# Mutations at a nanobody interface with phosphoglycerate mutase

Target, phosphoglycerate mutase from Eubacteriales: MELILIRHGTTQGNLEKRFIGTLDVPLLPQGEELARRVGPTLPRVEHIYRSPLRRCLRTAELLWPGVPMTVVDELRESDFGPFEGKNHEELKDDPLYQAWIGMGEHPDFANMPVGESAQQVTDRVSRGLEKVAADAAARGCARVGVVSHGGALMSLLTKYGRPERAYYGWMCPNCGGFRAELNPDTLELTILEEYEGEKGL

Starting nanobody (VHH): QVQLVESGGGLVQPGGSLRLSCAASGFTIEENVMYWVRQAPGKGPEWLSHMDPDNGSTKYTDSVKGRFTISRDNAKNTLYLQMNSLKPDDTAVYYCVALLGDVPYPKYWGQGTQVTVSS

Here is the predicted structure of the unmutated complex.
């Protein structure tokens, strides 16, 4: 079974480089237009699994019109704690942000007083993949769409993506992502194709 | 591909000066947030200074204010750290760090350059 894993379209927070996790923000008009243009370039899917957040709902509607959807809460974005809604300009004097800069390459939210740790996000999205795999198998699907977020997809693919990459090696643009073959026994995701969003048009 | 290459470290007497360089390739330093970070023996990394994109606004941690100066040369795509009045406590590996891409920002680190302040 194949998964088409896609990051939601462009929001105002993406343009302003804000930490948008739990905030339920909409797509921009150009983010909707991007999804409409990318959709015809993607494989057809029989079912969509998506984050509960409206930016993913709208992206999924526009990528694959008329395809039935199932909400998987575990596919929601990381909770960024005290960084939520803020960008570098607003955070640059914050001691928590400064401490976070000194951490290694992988974001480690474990030092935040609020929000999810990297391990908590990975454990949660792993449960999300288990749900997708089980439901898609019960439906007899050969190919399904998965619409989620940058941080959630990087955490998922760091664990299950093959060949292995470092966390930020999985970063993709808005409406970009990966085509993968799912191993039903291990949940490993063998990458077959990468999608570059707007650049791929 | 993104690369950051630090240079200019070495052995220096207390009260001396050094200028560190960080040559960047694969991205434009003027368009991105740039940092200097150091790691002393047996300690965790310490944020020292940053330079914002475009207008080049700067900030410093208290322990280096007035002694260290971050700067850049956009034509050479190179970041600098001028270090004056060096103290034994400034002994560390110094890293240049770039915030590239979307949030959550990837943090790209150079390999570092050793600074040793000793008699």
């Amino acid at each position: 079974m194949e998964l088409i894993l896609i990051r939601h379209g462009t929001t105002q927070g993406n343009l302003e480089k804000r930490f948008i996790g739990t905030l339920d923000v909409p797509l921009l008009p150009q983010g909707e237009e991007l999804a409409r243009r990318v959709g015809p370039t993607l494989p057809r899917v029989e079912h969509i699994y998506r984050s509960p957040l409206r930016r993913c709902l709208r992206t999924a509607e526009l990528l694959w019109p008329g395809v039935p959807m199932t909400v998987v809460d575990e596919l929601r974005e990381s909770d960024f704690g005290p960084f939520e809604g803020k960008n570098h300009e607003e955070l640059k004097d914050d001691p928590l942000y400064q401490a976070w800069i000194g951490m290694g390459e992988h974001p480690d939210f474990a030092n935040m007083p609020v929000g999810e740790s990297a391990q908590q996000v990975t454990d949660r999205v792993s449960r999300g993949l288990e749900k997708v795999a089980a439901d898609a198998a019960a439906r007899g699907c050969a190919r399904v769409g998965v619409v989620s977020h940058g941080g959630a997809l990087m955490s998922l693919l760091t664990k299950y993506g093959r060949p292995e990459r470092a966390y930020y090696g999985w970063m993709c643009p808005n409406c970009g992502g990966f085509r993968a073959e799912l191993n039903p026994d291990t949940l490993e995701l063998t990458i077959l194709e990468e999608y570059e969003g707007e650049k791929g048009l | 591909q993104v690369q950051l290459v630090e240079s200019g470290g070495g052995l220096v007497q207390p009260g001396g000066s050094l200028r560190l360089s960080c040559a960047a390739s694969g991205f434009t330093i003027e368009e991105n947030v740039m940092y200097w970070v150091r790691q002393a023996p047996g300690k965790g990394p310490e944020w020292l200074s940053h330079m914002d994109p475009d207008n080049g606004s700067t900030k410093y941690t208290d322990s280096v204010k007035g002694r260290f100066t971050i700067s850049r040369d956009n034509a050479k795509n190179t970041l600098y750290l001028q270090m004056n009045s060096l103290k034994p406590d400034d002994t560390a590996v110094y890293y240049c760090v770039a915030l590239l891409g979307d949030v959550p920002y990837p943090k790209y680190w150079g390999q570092g350059t050793q600074v040793t302040v000793s008699s």

In the starting model, the nanobody's CDR3 loop reached target Arg7, Lys17 and a largely hydrophobic surface including Phe19, Phe80, Met154, Tyr168 and Met171. CDR2 faced target His88, Lys92 and Asp93, while CDR1, CDR3 and framework residues met the target stretch around Trp100 and Ile101.

All structures and changes in binding were computed, not measured. Numbering runs sequentially along each chain rather than by an antibody scheme. Each nanobody mutant was compared with the parent sequence, the best design at that point.

## CDR3 and the hydrophobic surface

The combination of L100F, G101L and Y105W was predicted to be harmful. Binder Tyr105 had rested against target Lys17 and Phe19, while positions 100 and 101 made little or no contact. The mutant could not be placed reliably, leaving the cause unclear.

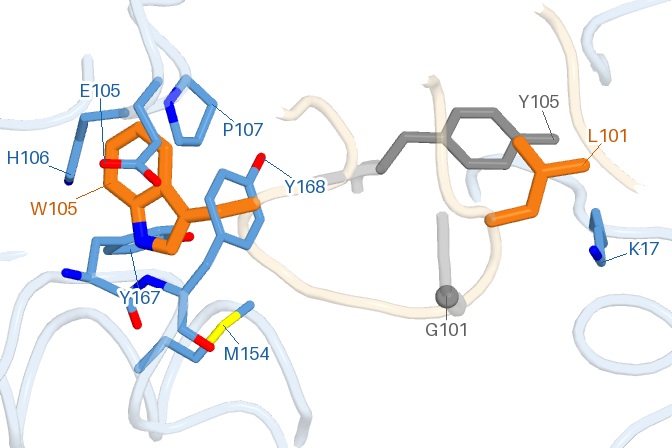
Y105W and G101L are overlaid on the parent pose near target Lys17 and Tyr168, with old side chains gray, new ones orange and target residues blue. Each close-up shows one of several predicted models, with close polar atoms joined by dashes; the text goes by what most predictions agree on, which may be fewer bonds.

Y105V with P106V was expected to enhance affinity greatly, and both were carried forward. Binder Val105 lost tyrosine's hydrogen bonds and only grazed the target, while position 106 moved from target Tyr168 and Met171 to Tyr167. Removing proline may have let the loop settle better, but neither mutation was tested alone.

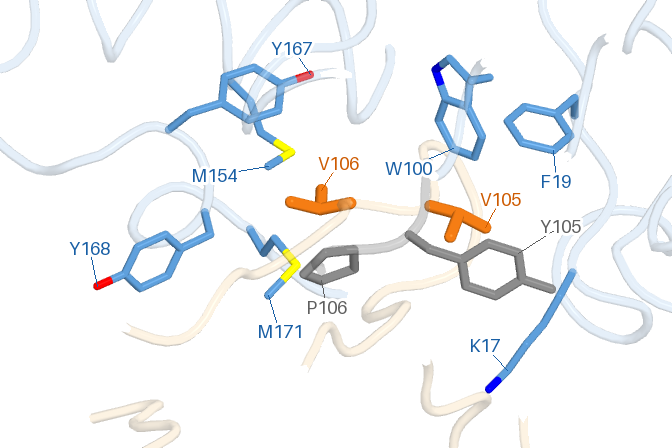
Y105V and P106V are shown with target Lys17, Phe19, Tyr167 and Tyr168.

L99R with V103T was computed to be strongly unfavorable. Binder Arg99 gained a hydrogen bond to target Tyr97, but position 103 lost its backbone bond to target Arg7, and binder Pro104 left target Gly150, Gly151 and Met154. Those losses may have outweighed the new contacts.

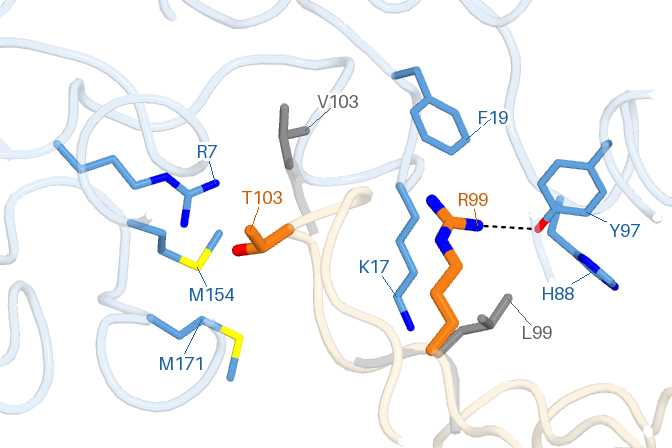
V103T and L99R are shown with target Arg7, Phe19, Tyr97 and Met154.

Together, G101L and V105W were predicted to be helpful and entered the parent sequence. The pose shifted, and binder Leu101 lay against target Lys17. Binder Trp105 contacted target Phe19, Phe80, Gly150 and Gly151 and hydrogen-bonded to target Tyr167; its broad ring plausibly suited a surface of aromatic groups and exposed backbone. Both residues had appeared in the first mutant, beside binder Phe100 and Pro106, suggesting that their value depended on their neighbors.

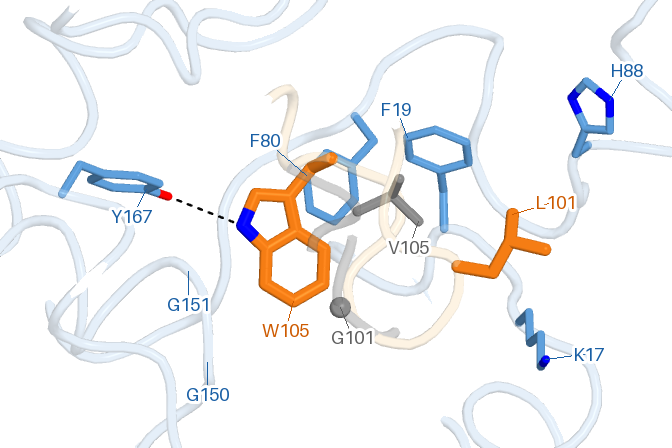
V105W and G101L are shown with target Lys17, Phe19, Phe80 and Tyr167.

## The polar CDR2 patch and the CDR3 flanks

A large reduction in affinity was expected from D52Q with K107I. Binder Asp52 had formed a salt bridge with target Lys92, and binder Lys107 had hydrogen-bonded to the backbone of target Trp100 and Met103. The replacements cannot reproduce these interactions, although no dependable pose emerged to confirm that explanation.

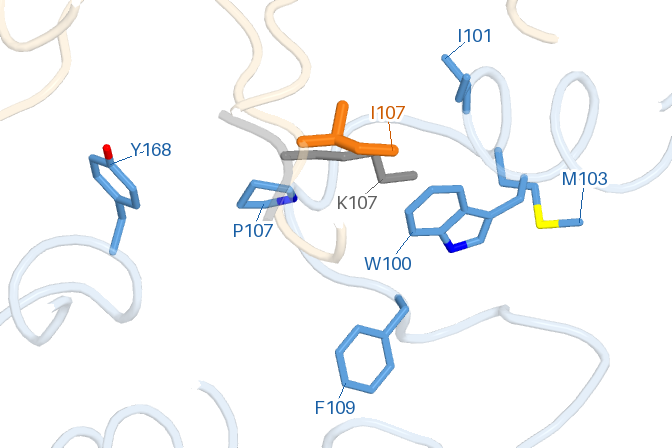
K107I is shown with target Trp100, Ile101 and Met103.

L99F with P104G was predicted to be very harmful. Binder Leu99 had touched target Trp100 and Ile101, and binder Pro104 had met target Phe19. Glycine may have loosened the loop, but the mutant's placement was uncertain.

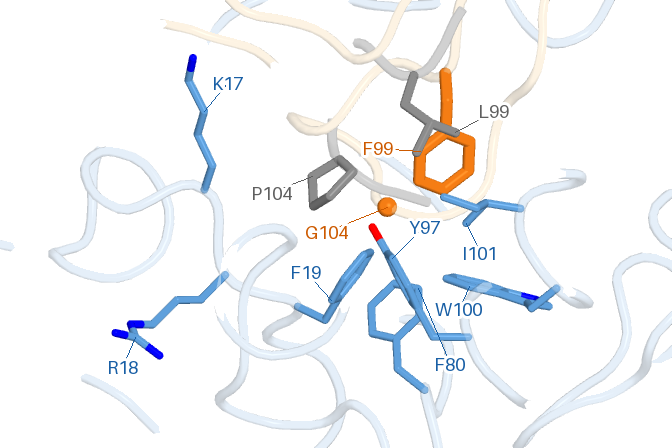
L99F and P104G are shown with target Phe19, Trp100 and Ile101.

Pairing D52N with K107F was computed to be highly unfavorable and yielded no trustworthy pose. As with D52Q and K107I, both charges were removed, suggesting that at least one of the original side chains mattered.

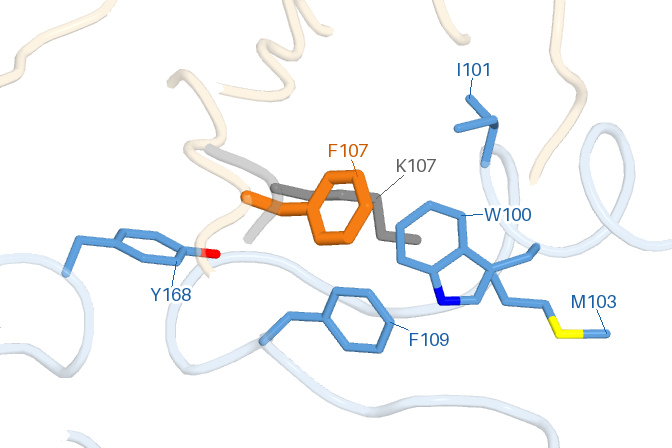
K107F is overlaid on the parent pose near target Trp100, Met103 and Tyr168.

## Around target Phe19 and His88

V33S with P104W was expected to reduce affinity sharply. Binder Ser33 exchanged packing on target His88 for a hydrogen bond, and binder Trp104 reached beyond target Phe19 to Lys17 and Arg18. These added contacts did not explain the result; losing proline's backbone constraint might.

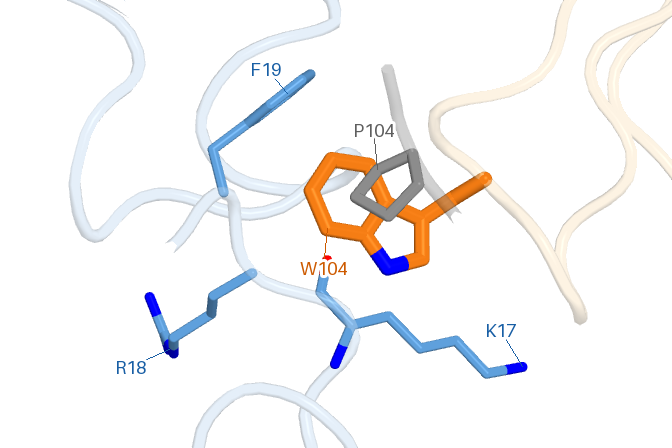
P104W is shown with target Lys17, Arg18 and Phe19.

The mutant carrying P53G, L101G and W105F was predicted to be very harmful to binding. Binder Phe105 kept aromatic contacts but lost the hydrogen bond to target Tyr167, and binder Gly101 scarcely reached target Lys17. Position 53 had no stable contact either way, though two new glycines could have added costly flexibility.

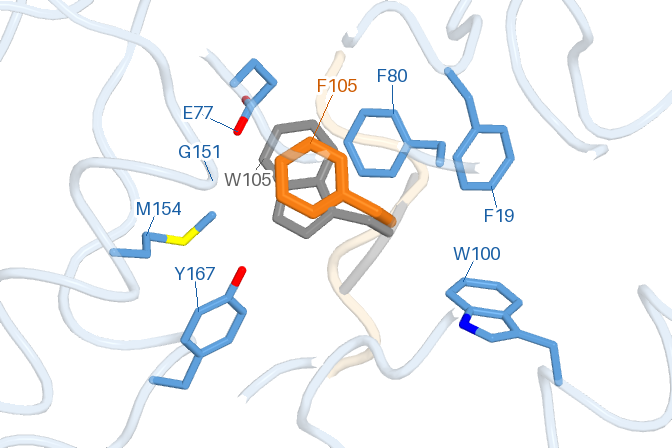
W105F is shown with target Phe19, Phe80, Met154 and Tyr167.

L99M, P104Q and Y108G together were computed to be strongly unfavorable. Binder Met99 retained target Trp100 but not Ile101, while binder Gln104 touched target Lys17 and Phe19. Position 108 lost its packing and hydrogen bond with target Tyr168, a plausible cost alongside the missing proline.

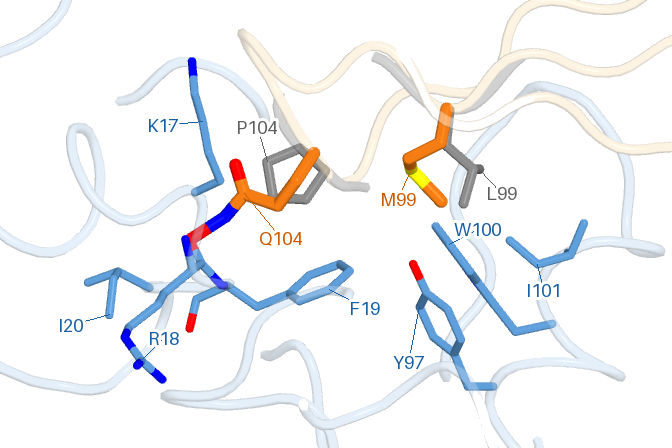
P104Q and L99M are shown with target Lys17, Phe19, Trp100 and Ile101.

D52E with P104T was expected to reduce affinity. Binder Glu52 kept the hydrogen bond to target His88 but lost the salt bridge to target Lys92. Binder Thr104 still met target Phe19 and added Lys17, again hinting that proline supplied shape as well as contact.

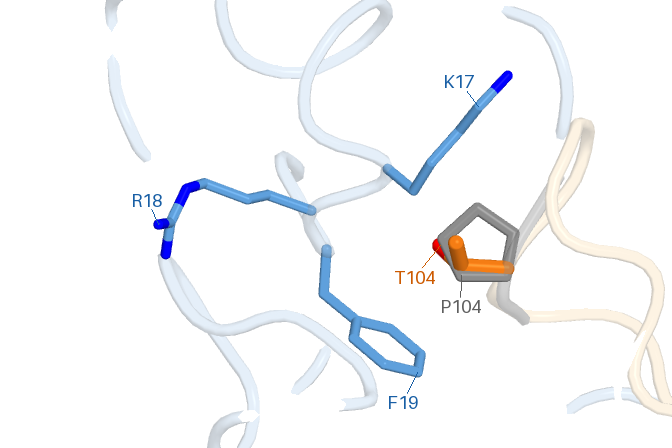
P104T is shown with target Lys17, Arg18 and Phe19.

## Around target Tyr167 and Tyr168

P53A, D54Y and V106L were jointly predicted to be harmless but offered no clear gain and were not retained. Positions 53 and 54 still made no lasting contact. Binder Leu106 stayed on target Tyr168 and traded target Met154 for Pro107 and Tyr167, apparently an even exchange.

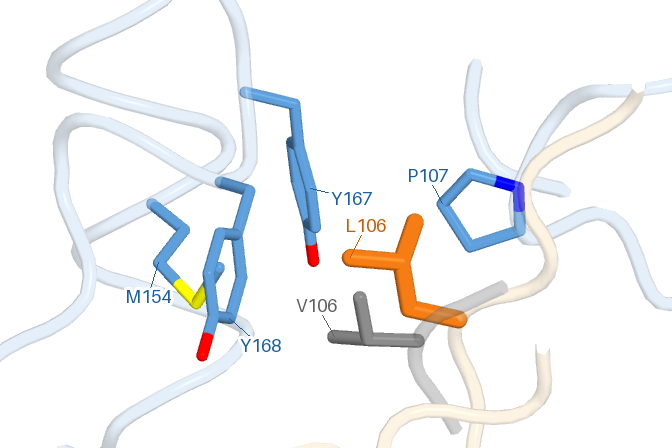
V106L is shown with target Pro107, Met154, Tyr167 and Tyr168.

L101F with W105S was computed to be highly unfavorable. Binder Phe101 added contact with target His88. Binder Ser105 still hydrogen-bonded to target Tyr167 and touched target Phe109, but left target Phe19, Phe80, Gly150 and Gly151. Together with the W105F mutant, this suggested that tryptophan contributed both bulk and hydrogen bonding.

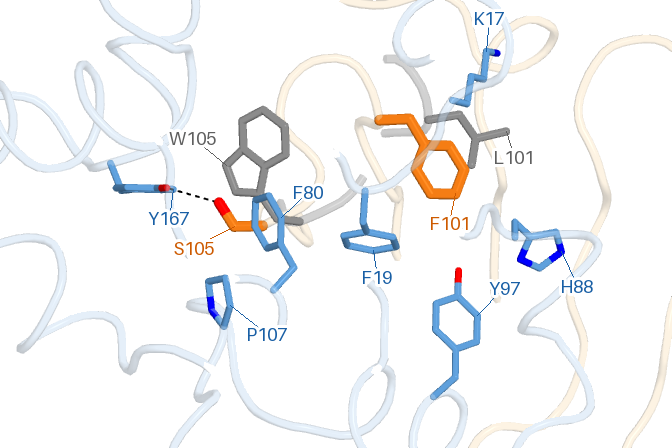
W105S and L101F are shown with target Phe19, Phe80, His88 and Tyr167.

Combining V33W, P104G and Y108L was expected to reduce affinity greatly. The original residues had contacted target His88, Phe19 and Tyr168, respectively. Without a reliable pose, the loss could not be traced to any one site.

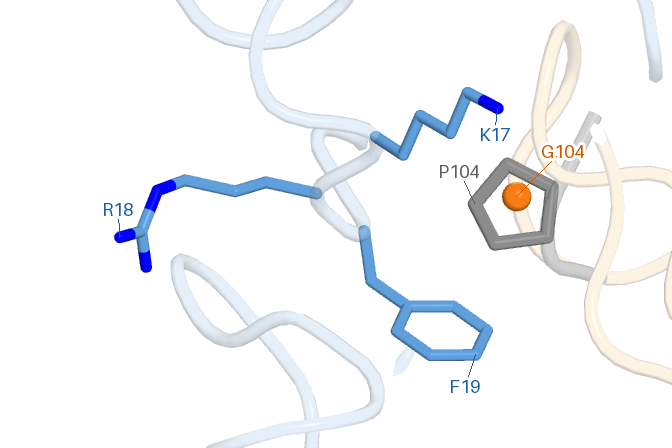
P104G is shown with target Lys17, Arg18 and Phe19.

## Around target His88, Ile101 and Met171

Y35F with D102P was predicted to be very harmful. Binder Tyr35 had rested on target Ile101, and binder Asp102 had lightly touched target Arg7 and Lys17. Losing a hydroxyl, removing a complementary charge or kinking CDR3 could each have contributed, but the pose was too uncertain to tell.

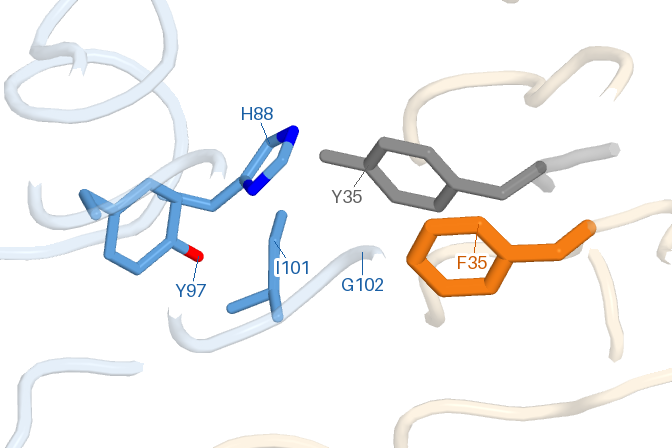
Y35F is shown with target His88, Tyr97 and Ile101.

D52E with L100F was computed to be about neutral, and the parent sequence stood. Binder Glu52 again bonded to target His88 without the Lys92 salt bridge, while position 100 lost a marginal contact with target Met171. That salt bridge therefore seemed dispensable, making P104T the likelier liability in the earlier D52E mutant.

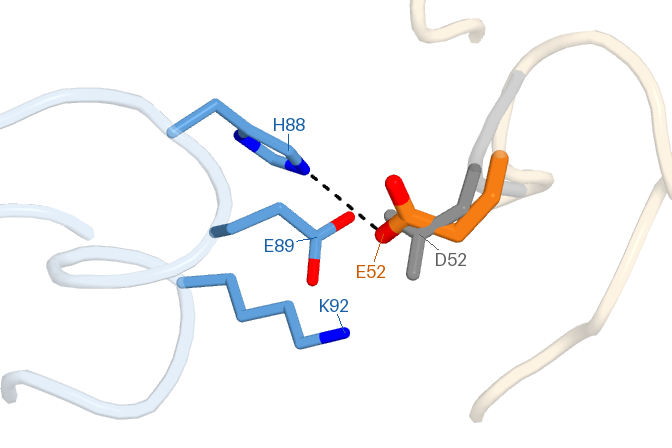
D52E is shown with target His88, Glu89 and Lys92.

D52E, L99H and V103F together were expected to enhance affinity, and all were retained. Binder Glu52 held target His88 and no longer sat near the like charge of target Glu89. Binder His99 hydrogen-bonded to target Tyr97 and lay against it and Trp100, while binder Phe103 extended from target Met171 to Cys172. Framework Val37 and Pro45 also gained contact with target Phe109. Better packing may explain the gain; a bond to target Tyr97 had not sufficed in the L99R mutant.

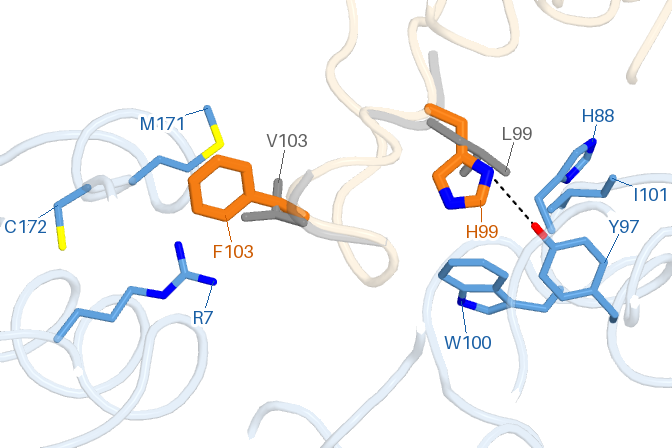
L99H and V103F are shown with target Tyr97, Trp100, Met171 and Cys172.

## The whole interface

The best design carried D52E, L99H, G101L, V103F, Y105W and P106V. It was predicted to be far more favorable than the start, with a confidently modelled interface.

Final nanobody: QVQLVESGGGLVQPGGSLRLSCAASGFTIEENVMYWVRQAPGKGPEWLSHMEPDNGSTKYTDSVKGRFTISRDNAKNTLYLQMNSLKPDDTAVYYCVAHLLDFPWVKYWGQGTQVTVSS

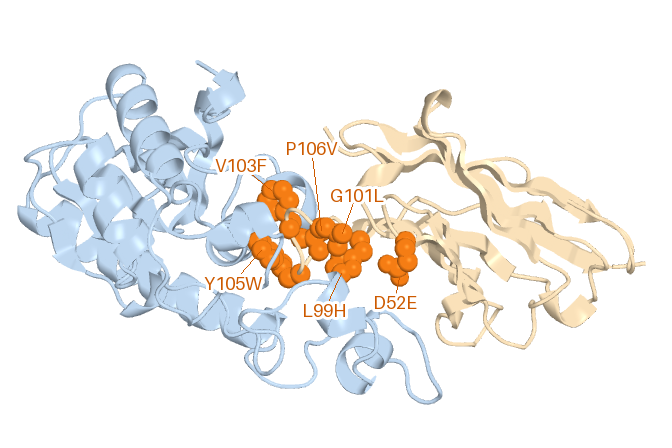
The final complex is shown with the target pale blue, the binder pale orange and side chains that differ from the start as orange spheres.

Because mutations came in groups, preferences at single positions remained inferences. The predictions favored a largely hydrophobic CDR3 built around a large, hydrogen-bonding aromatic at 105, facing target Phe80, Gly150, Gly151, Met154 and Tyr167. Around it, they favored leucine at 101 against target Lys17, phenylalanine at 103 against target Met171, an aliphatic residue at 106, and histidine at 99 beside target Tyr97 and Trp100.

The favored polar contacts came from an acid at 52 facing target His88, the unvaried lysine at 59 facing target Asp93, and lysine at 107 reaching the target backbone. Binder Tyr35, Asp102 and Tyr108 also seemed worth keeping. The predictions weighed against shrinking binder Trp105, neutralizing positions 52 and 107 together and, most consistently, replacing binder Pro104, even when its replacement touched more of the target.